# Design review: a minibinder against a Eubacteriales minor capsid protein

The starting design is a helical minibinder of 75 residues, modelled against the N-terminal segment and neighbouring strands of its target, a minor capsid protein from Eubacteriales.

Target sequence: MKPIPKELLLHTATLQTVTQDAWQSDTITNTVTLTKIRVEPSAKLVSDKQGRQITLSAALLYDCRSSRPKGVQFSQGQRILFDGKQYTIELIEPMYDGRRLHHYELGLTTWQE

Starting design: SDRDEVIAEAAKIILLRYYRGGRGNLEAAVREAREIMKRLNVRADDFFAYVRRNFSSDAVEVLIEIYRRYRDLLD

Structure prediction before any mutation:
């Protein structure tokens, strides 16, 4: 499978790792600039592992060959800043080409205070 | 031009669906792209002449693969 074509990977976003302290305040412990990615607005209803329904508001495509930085690890609850909006990573879908990881699709919800 | 914009839109619809989760909808994306192209009488020859000139080789190779898979829908 070819990498995601560069014509689709024209976006930049900020990835933040967030830790919640005992007072339920968010602390940013790491910040990474993602380049050559795609953020696509998309309404999609999904269920979490507890059976609760979640409405995704966007998808982020990260190509393992083309997107930067390399070696980025995604975790549920990380924050994405894009186009003046804040999102939370709710789903992480690794997409394989045979046994090789090809790209990620991240299911994003709009972050609310 | 309108034709160029239609071809570019159709190509992006197909490419995005090819790489997104829910891969069972690739045929639907091909049908949508075909309907868009039919509105301006864009044929497969016109489509590939444009994308070969204006898209990366990776994009063209993927579009050729998809065309071969779904040629009955695109001809």
């Amino acid at each position: 499978m070819k990498p995601i074509p560069k014509e689709l990977l024209l976006h930049t976003a900020t990835l933040q790792t967030v830790t919640q302290d005992a007072w339920q305040s968010d602390t940013i412990t790491n910040t990474v600039t993602l380049t050559k990615i795609r953020v696509e607005p998309s309404a999609k209803l999904v269920s979490d592992k507890q059976g609760r329904q979640i409405t995704l508001s966007a998808a982020l495509l990260y190509d393992c060959r083309s997107s930067r930085p390399k070696g980025v690890q995604f975790s549920q609850g990380q924050r994405i800043l894009f186009d003046g909006k804040q999102y939370t990573i709710e789903l992480i879908e690794p997409m394989y080409d045979g046994r090789r990881l090809h790209h990620y699709e991240l299911g994003l919800t709009t972050w609310q205070e | 031009s309108d034709r160029d914009e239609v071809i570019a839109e159709a190509a992006k619809i197909i490419l995005l669906r090819y790489y997104r989760g829910g891969r069972g909808n690739l045929e639907a994306a091909v049908r949508e792209a075909r309907e868009i192209m039919k509105r301006l009488n864009v044929r497969a020859d016109d489509f590939f002449a444009y994308v070969r000139r204006n898209f990366s080789s990776d994009a063209v190779e993927v579009l050729i693969e998809i065309y071969r898979r779904y040629r009955d829908l695109l001809d």

On the binder's first helix, Tyr19 lies along target residues Met1 to Pro5 and against His102 and His103, while binder Lys12 and Leu16 meet target Leu8. In the following loop, Arg20 forms salt bridges with target Glu40 and Glu105. Binder Phe55 and Ser56 contact target Glu7, and the fourth helix covers target Lys2, Pro3 and Pro5.

All structures and binding effects here, however plausible, are computed rather than measured. Each trial mutates the incumbent, the best binder so far.

## Trial 1: Glu61Asp

Binder Glu61, on the fourth helix, forms a salt bridge with target Lys2. The model suggests that Glu61Asp leaves affinity about where it was, so the starting design remains the incumbent. Aspartate keeps the bridge, probably because the flexible lysine can reach a shorter acid.

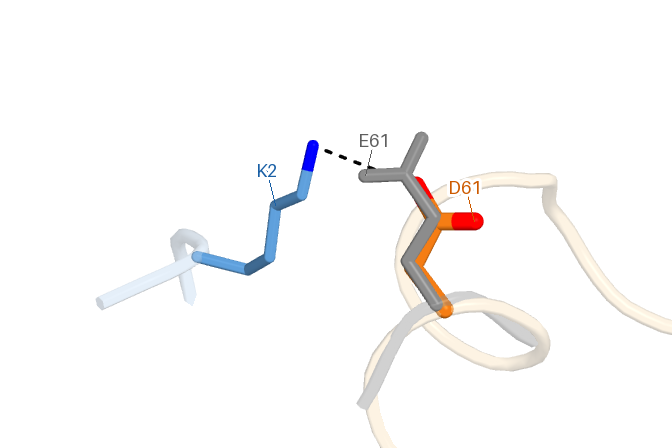
Glu61Asp beside target Lys2, with the old side chain in gray, the new one in orange and the target in blue. Throughout, dashed lines are the polar contacts of just the one model drawn; only those that persist from model to model count as bonds in the text.

## Trial 2: Leu16Ile

Leu16, on the binder's first helix, rests against target Leu8 and Arg38. Leu16Ile is expected to strengthen the complex and is carried forward. Isoleucine keeps those neighbours and also reaches target Glu40. Branching closer to the backbone may fit the same hydrophobic bulk more neatly against this patch.

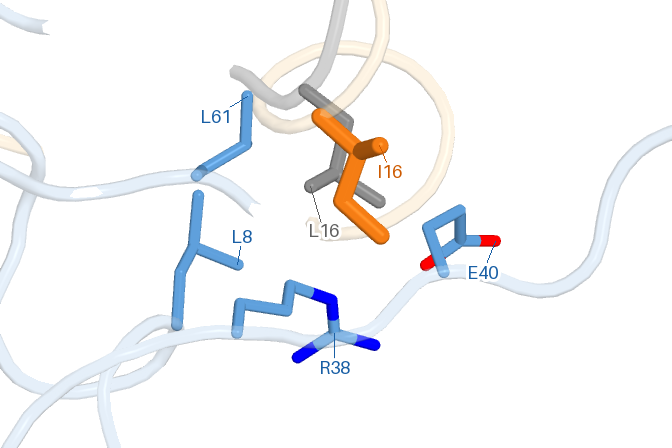
Leu16Ile with target Leu8, Arg38, Glu40 and Leu61.

## Trial 3: Ile16Trp/Ser56Lys

Binder Ile16 touches target Leu8, Arg38 and Glu40, while loop residue Ser56 hydrogen-bonds to target Glu7 through both backbone and side chain. The pair is predicted to be very harmful to binding and is discarded. No reliable bound arrangement emerges. Tryptophan may be too bulky, and lysine gives up serine's hydroxyl, but their effects cannot be separated.

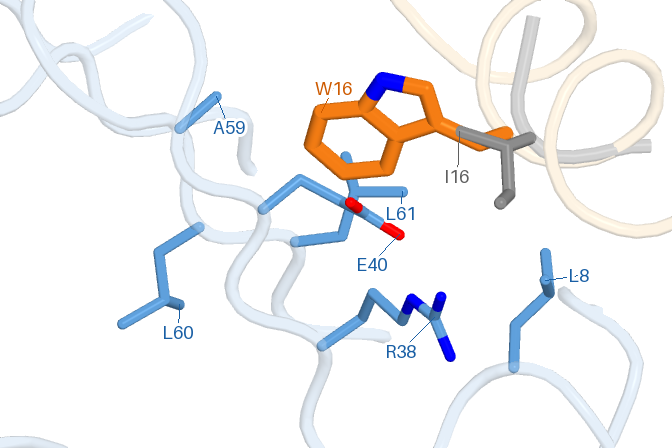
Ile16Trp among target residues including Leu8, Arg38, Glu40 and Leu61.

## Trial 4: Tyr19Met

Binder Tyr19 lies against the target's N-terminal loop and His102, and hydrogen-bonds to the backbone of target Lys2 and Pro3. With Tyr19Met, the modelled binder appears to bind far less tightly, so tyrosine stays. The variant cannot be placed on the target with confidence. Methionine lacks both the flat ring and the hydroxyl, and either loss could matter.

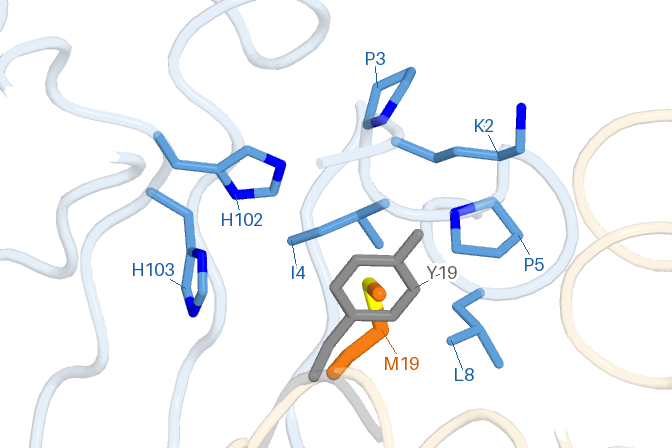
Tyr19Met with target Lys2 to Pro5, Leu8, His102 and His103.

## Trial 5: Leu15Ile/Ala59His

Leu15, on the binder's first helix, touches target Leu8, and Ala59, on its fourth, touches target Pro5. The model suggests that these mutations leave affinity far lower than before, and the incumbent stands. There is no trustworthy complex to inspect. Histidine could crowd the proline, although the altered branching at position 15 could also contribute.

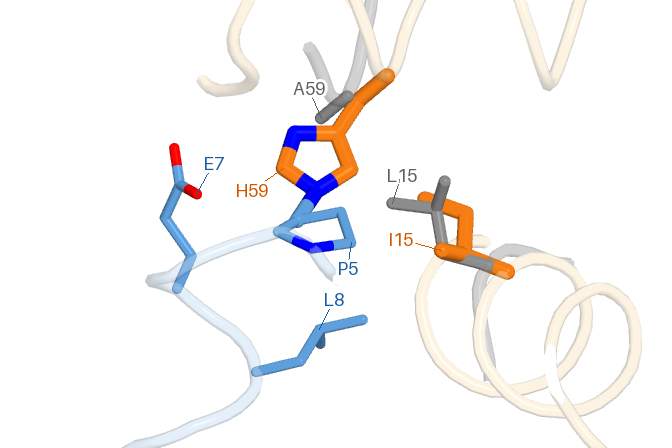
Ala59His and Leu15Ile near target Pro5, Glu7 and Leu8.

## Trial 6: Ile16Thr/Glu61Asp

Binder Ile16 sits against target Leu8, Arg38 and Glu40, and binder Glu61 pairs with target Lys2. The mutations are expected to leave the complex about as stable, and neither is kept. Thr16 loses target Leu8 but still touches Glu40 and hydrogen-bonds to Arg38. Binder Asp61 keeps the salt bridge to target Lys2, and binder Asp58 adds another. The polar gains may offset the lost hydrophobic contact.

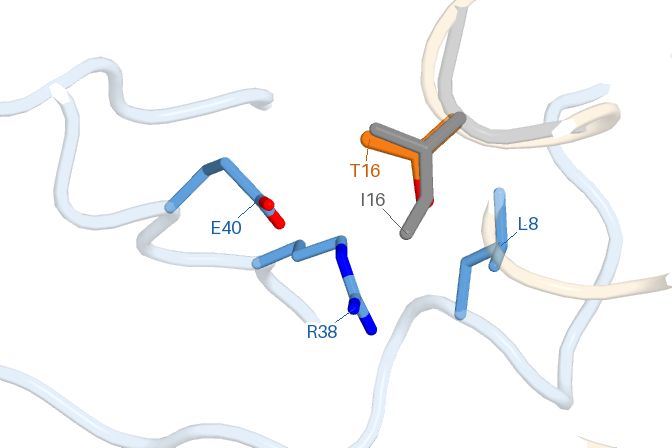
Ile16Thr with target Leu8, Arg38 and Glu40.

## Trial 7: Tyr19Leu

Binder Tyr19 spans target Met1 to Pro5 and hydrogen-bonds to that loop's backbone. For predicted binding, Tyr19Leu is severely harmful, and it is rejected. As with methionine, the binder finds no dependable position, which suggests that hydrophobicity alone does not satisfy this site.

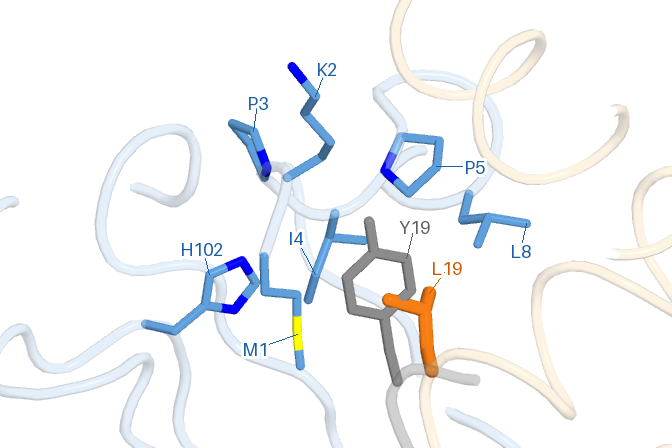
Tyr19Leu with target Met1 to Pro5, Leu8 and His102.

## Trial 8: Arg20Gln

In the incumbent, loop residue Arg20 leans on target Leu61 and forms a salt bridge with target Glu105. With Arg20Gln, the binder is predicted to bind more tightly and becomes the incumbent. Glutamine hydrogen-bonds to Glu105 and gives up the leucine contact. These contacts do not readily explain the gain, though removing a positive charge near target Lys44 may help.

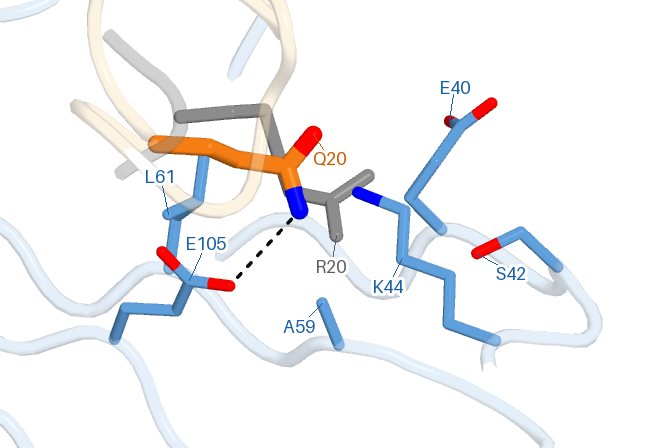
Arg20Gln with target residues including Glu40, Lys44, Leu61 and Glu105.

## Trial 9: Gln20Arg/Leu40Tyr/Val51Ile

Binder Gln20 hydrogen-bonds to target Glu105, while Leu40 and Val51, on the binder's second and third helices, make no lasting target contact. The model suggests that this combination lowers affinity, and it is dropped.

Arg20 regains target Leu61 and the Glu105 salt bridge and hydrogen-bonds to target Ser42, but approaches the like charge of target Lys44. Binder Tyr19 loses its packing against target Lys2, and Tyr40 and Ile51 stay off the interface. Repulsion or a shift within the binder's fold could be responsible.

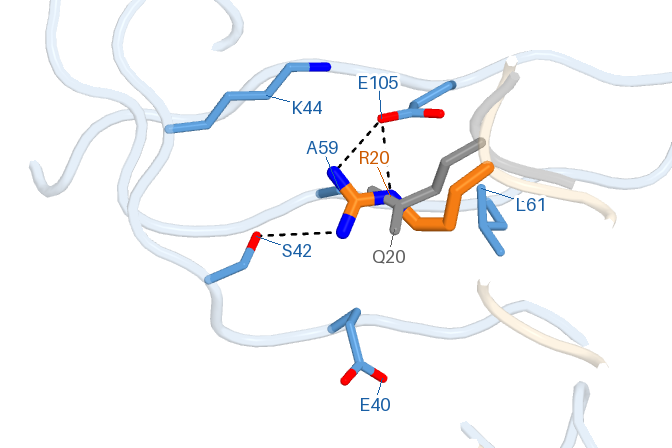
Gln20Arg with target residues including Ser42, Lys44, Leu61 and Glu105.

## Trial 10: Gln20Arg/Phe55Trp/Glu61Asp

Binder Gln20, Phe55 and Glu61 contact target Glu105, Glu7 and Lys2, respectively. Together the mutations are expected to strengthen the complex, and all enter the incumbent.

Arg20 recovers target Leu61 and the Glu105 salt bridge, while Trp55 and Asp61 keep their predecessors' partners. Binder Tyr18 now touches target Met1, and binder Ser56 touches target Lys6. The larger ring may seat its loop better, but no variant tests it alone.

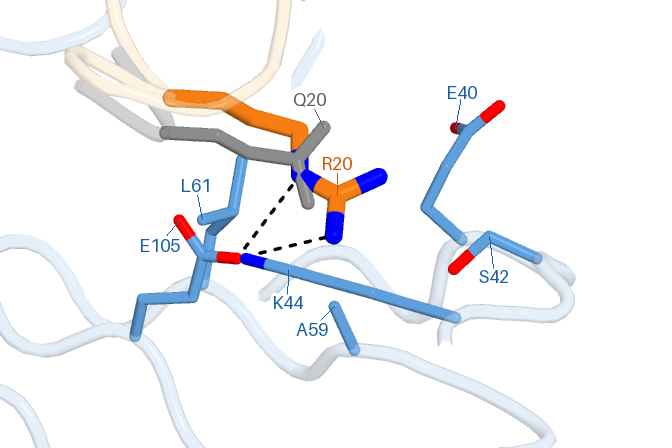
Gln20Arg with target Glu40, Ser42, Lys44, Ala59, Leu61 and Glu105.

## Trial 11: Ile16Asn/Tyr18Trp/Arg23Gly/Asp61Ala

Binder Ile16 meets target Leu8, Arg38 and Glu40, and Tyr18 meets target Met1. Binder Arg23 lies against the similarly charged target Lys44, and Asp61 pairs with target Lys2. For computed binding, the set is very harmful and is discarded.

Asn16 hydrogen-bonds to target Arg38 and Glu40 but leaves Leu8. Trp18 and Gly23 hold no stable contact, and Ala61 only grazes the lysine its predecessor bridged. Binder Arg20 gains a salt bridge to target Glu40, yet the combined losses apparently outweigh the new polar bonds.

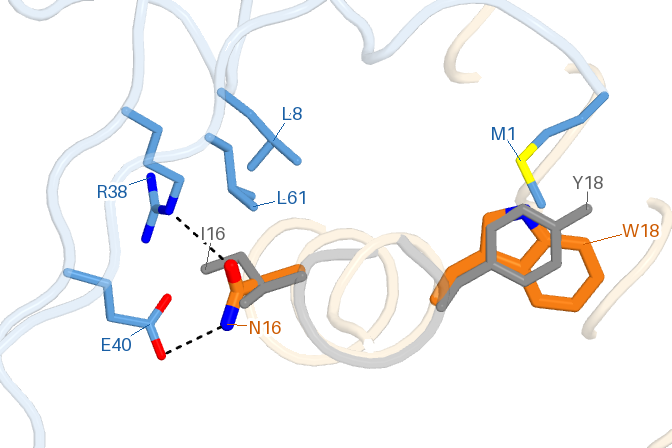
Ile16Asn and Tyr18Trp with target Met1, Leu8, Arg38, Glu40 and Leu61.

## Trial 12: Asn25Ser/Glu35Arg

Neither binder Asn25, in a loop, nor Glu35, on the second helix, touches the target consistently. With both mutations, the modelled binder appears to bind more tightly, and both are kept. The new residues also lie outside the interface, so contacts do not explain the gain. An effect on the fold or overall charge is possible.

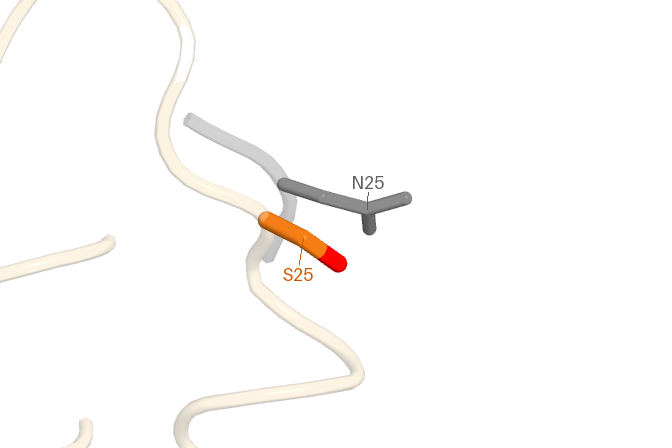
Asn25Ser, with no target residue near enough to be drawn.

## Trial 13: Val51Ile/Ile64Glu/Ile66Val/Leu74Phe

Val51 is on the binder's third helix, Ile64 and Ile66 on its fourth, and Leu74 near its C-terminus, all without persistent target contacts. The model suggests that the set leaves affinity higher than before, and it is carried forward.

The replacements do not engage the target either, but binder Tyr19 gains packing against target Lys2, and binder Asp58 against target Pro5. The helices may settle differently, though no single mutation can be credited.

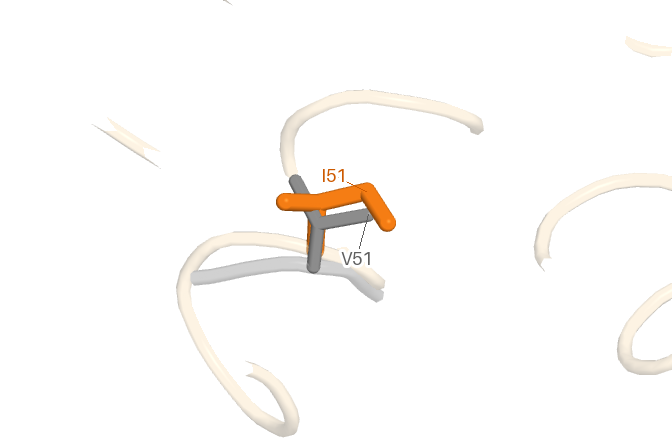
Val51Ile, with no target residue within drawing range.

## Trial 14: Leu15Phe/Ala59Tyr

Binder Leu15 now touches target Pro5 and Leu8, and binder Ala59 rests on the same proline. The pair is expected to weaken the complex greatly and is rejected.

Phe15 keeps leucine's partners, while Tyr59 spreads over target Lys2, Ile4 and Pro5 and hydrogen-bonds to the Pro3 backbone. However, binder Ser56 loses target Lys6 and its hydrogen bonds to Glu7. The added bulk may lever that loop away, costing more than the new contacts provide.

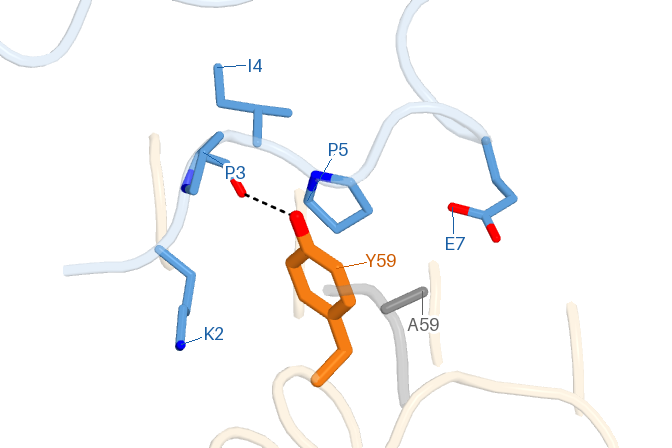
Ala59Tyr with target Lys2 to Pro5 and Glu7.

## Trial 15: Lys12Tyr/Tyr19Ile/Gly22Gln

Binder Lys12 touches target Leu8, Tyr19 engages the target's N-terminal loop, His102 and His103, and Gly22 skims target Lys44. The combination is predicted to be very harmful to binding, and the incumbent stands.

Tyr12 adds target Glu7 and Gln22 remains marginal, but Ile19 retains only target Ile4 and Pro5, with none of tyrosine's hydrogen bonds. Binder Gly21 loses its hydrogen bond to target Glu105, and Asp61 its salt bridge to target Lys2. The earlier single mutations make position 19 a likely contributor.

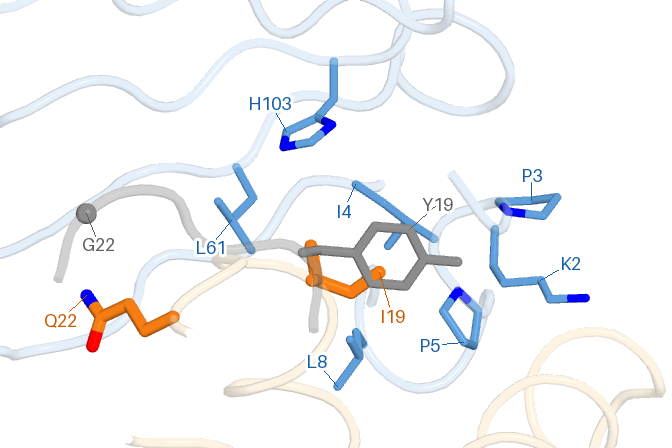
Tyr19Ile and Gly22Gln with target Lys2 to Pro5, Leu8, Leu61 and His103.

## Trial 16: Leu15Ile/Tyr19Gln/Ser56Arg

Binder Leu15 covers target Pro5 and Leu8, Tyr19 bonds to the target's N-terminal backbone, and Ser56 engages target Lys6 and Glu7. With these mutations, the binder is predicted to bind far less tightly, and none is kept. Its placement is too uncertain to assign contacts. Losing the tyrosine could suffice, so the trial says little about the other mutations.

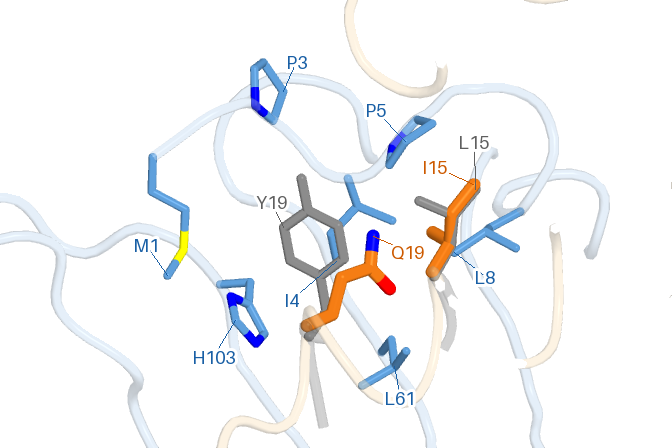
Tyr19Gln and Leu15Ile, laid onto the earlier design's pose, with target residues including Pro3, Ile4, Pro5, Leu8 and His103.

## Trial 17: Val62Glu

Val62, on the binder's fourth helix, rests against target Lys2. The model suggests that Val62Glu leaves affinity lower, so valine stays. Glutamate touches the lysine and hydrogen-bonds to its backbone, but forms no salt bridge. Binder Leu15 loses target Pro5, and Tyr19 loses packing against target Lys2 and Pro3. The longer, charged side chain may displace the target's loop.

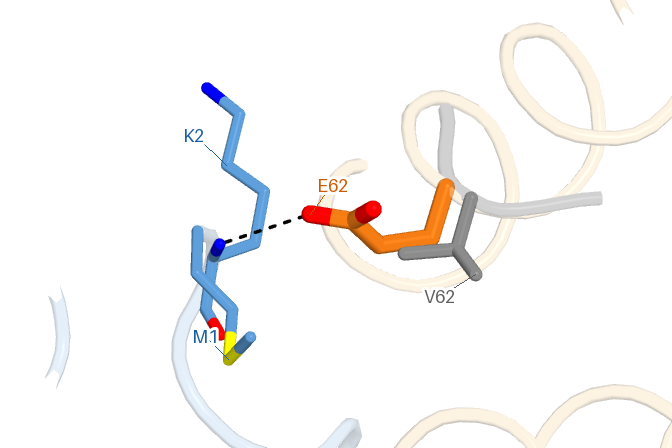
Val62Glu beside target Met1 and Lys2.

## Trial 18: Ile16Val

Binder Ile16 lies against target Leu8, Arg38 and Glu40. Ile16Val is expected to leave the strength of the complex essentially unchanged, and isoleucine stays. Valine keeps the same neighbours, and binder Arg20 gains packing against target Glu105. Isoleucine's extra carbon seems to matter little.

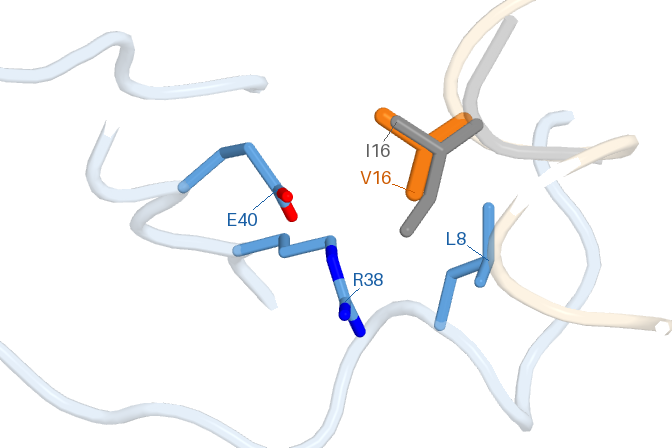
Ile16Val with target Leu8, Arg38 and Glu40.

## The final design

The best design is the incumbent from trial 13, predicted to bind far better than the start and with a confidently modelled interface. It carries Leu16Ile/Asn25Ser/Glu35Arg/Val51Ile/Phe55Trp/Glu61Asp/Ile64Glu/Ile66Val/Leu74Phe, with position 20 back at arginine.

Final sequence: SDRDEVIAEAAKIILIRYYRGGRGSLEAAVREARRIMKRLNVRADDFFAYIRRNWSSDAVDVLEEVYRRYRDLFD

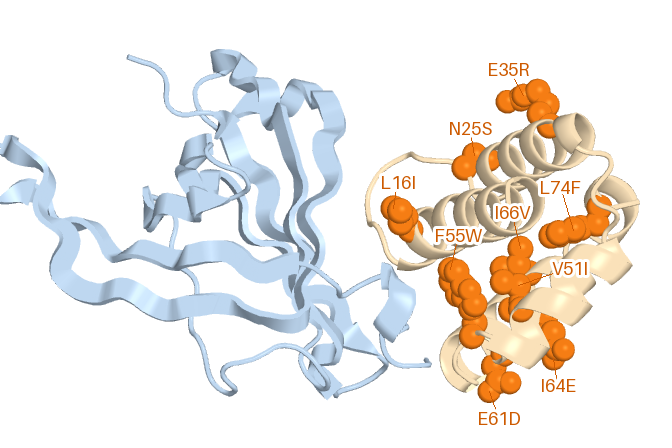
The whole final complex, with the target in pale blue, the binder in pale orange and side chains that differ from the start as orange spheres.

## What this target wants from a binder

Above all, the predictions favor tyrosine at binder position 19, where it covers the target's N-terminal loop and hydrogen-bonds to its backbone. At position 16 they favor a compact, beta-branched side chain facing target Leu8, Arg38 and Glu40. Isoleucine and valine perform alike, as does threonine alongside Asp61.

Around these, the favored binder has a serine at 56 and an aromatic residue at 55 for target Glu7, and either acid at 61 for target Lys2. Target Glu105 is met by the binder's Gly21 backbone and a hydrogen-bond donor at 20, where arginine and glutamine each appear in improved designs. Positions away from the interface can also help, for reasons that remain unclear.

The predictions argue against replacing binder Tyr19 or putting glutamate at 62. More tentatively, since the evidence comes from combined mutations, they disfavor bulky residues at 59, tryptophan or asparagine at 16, long basic residues at 56 and loss of the acid at 61. A new hydrogen bond appears to be a poor trade when it disturbs the existing fit along the target's N-terminal segment.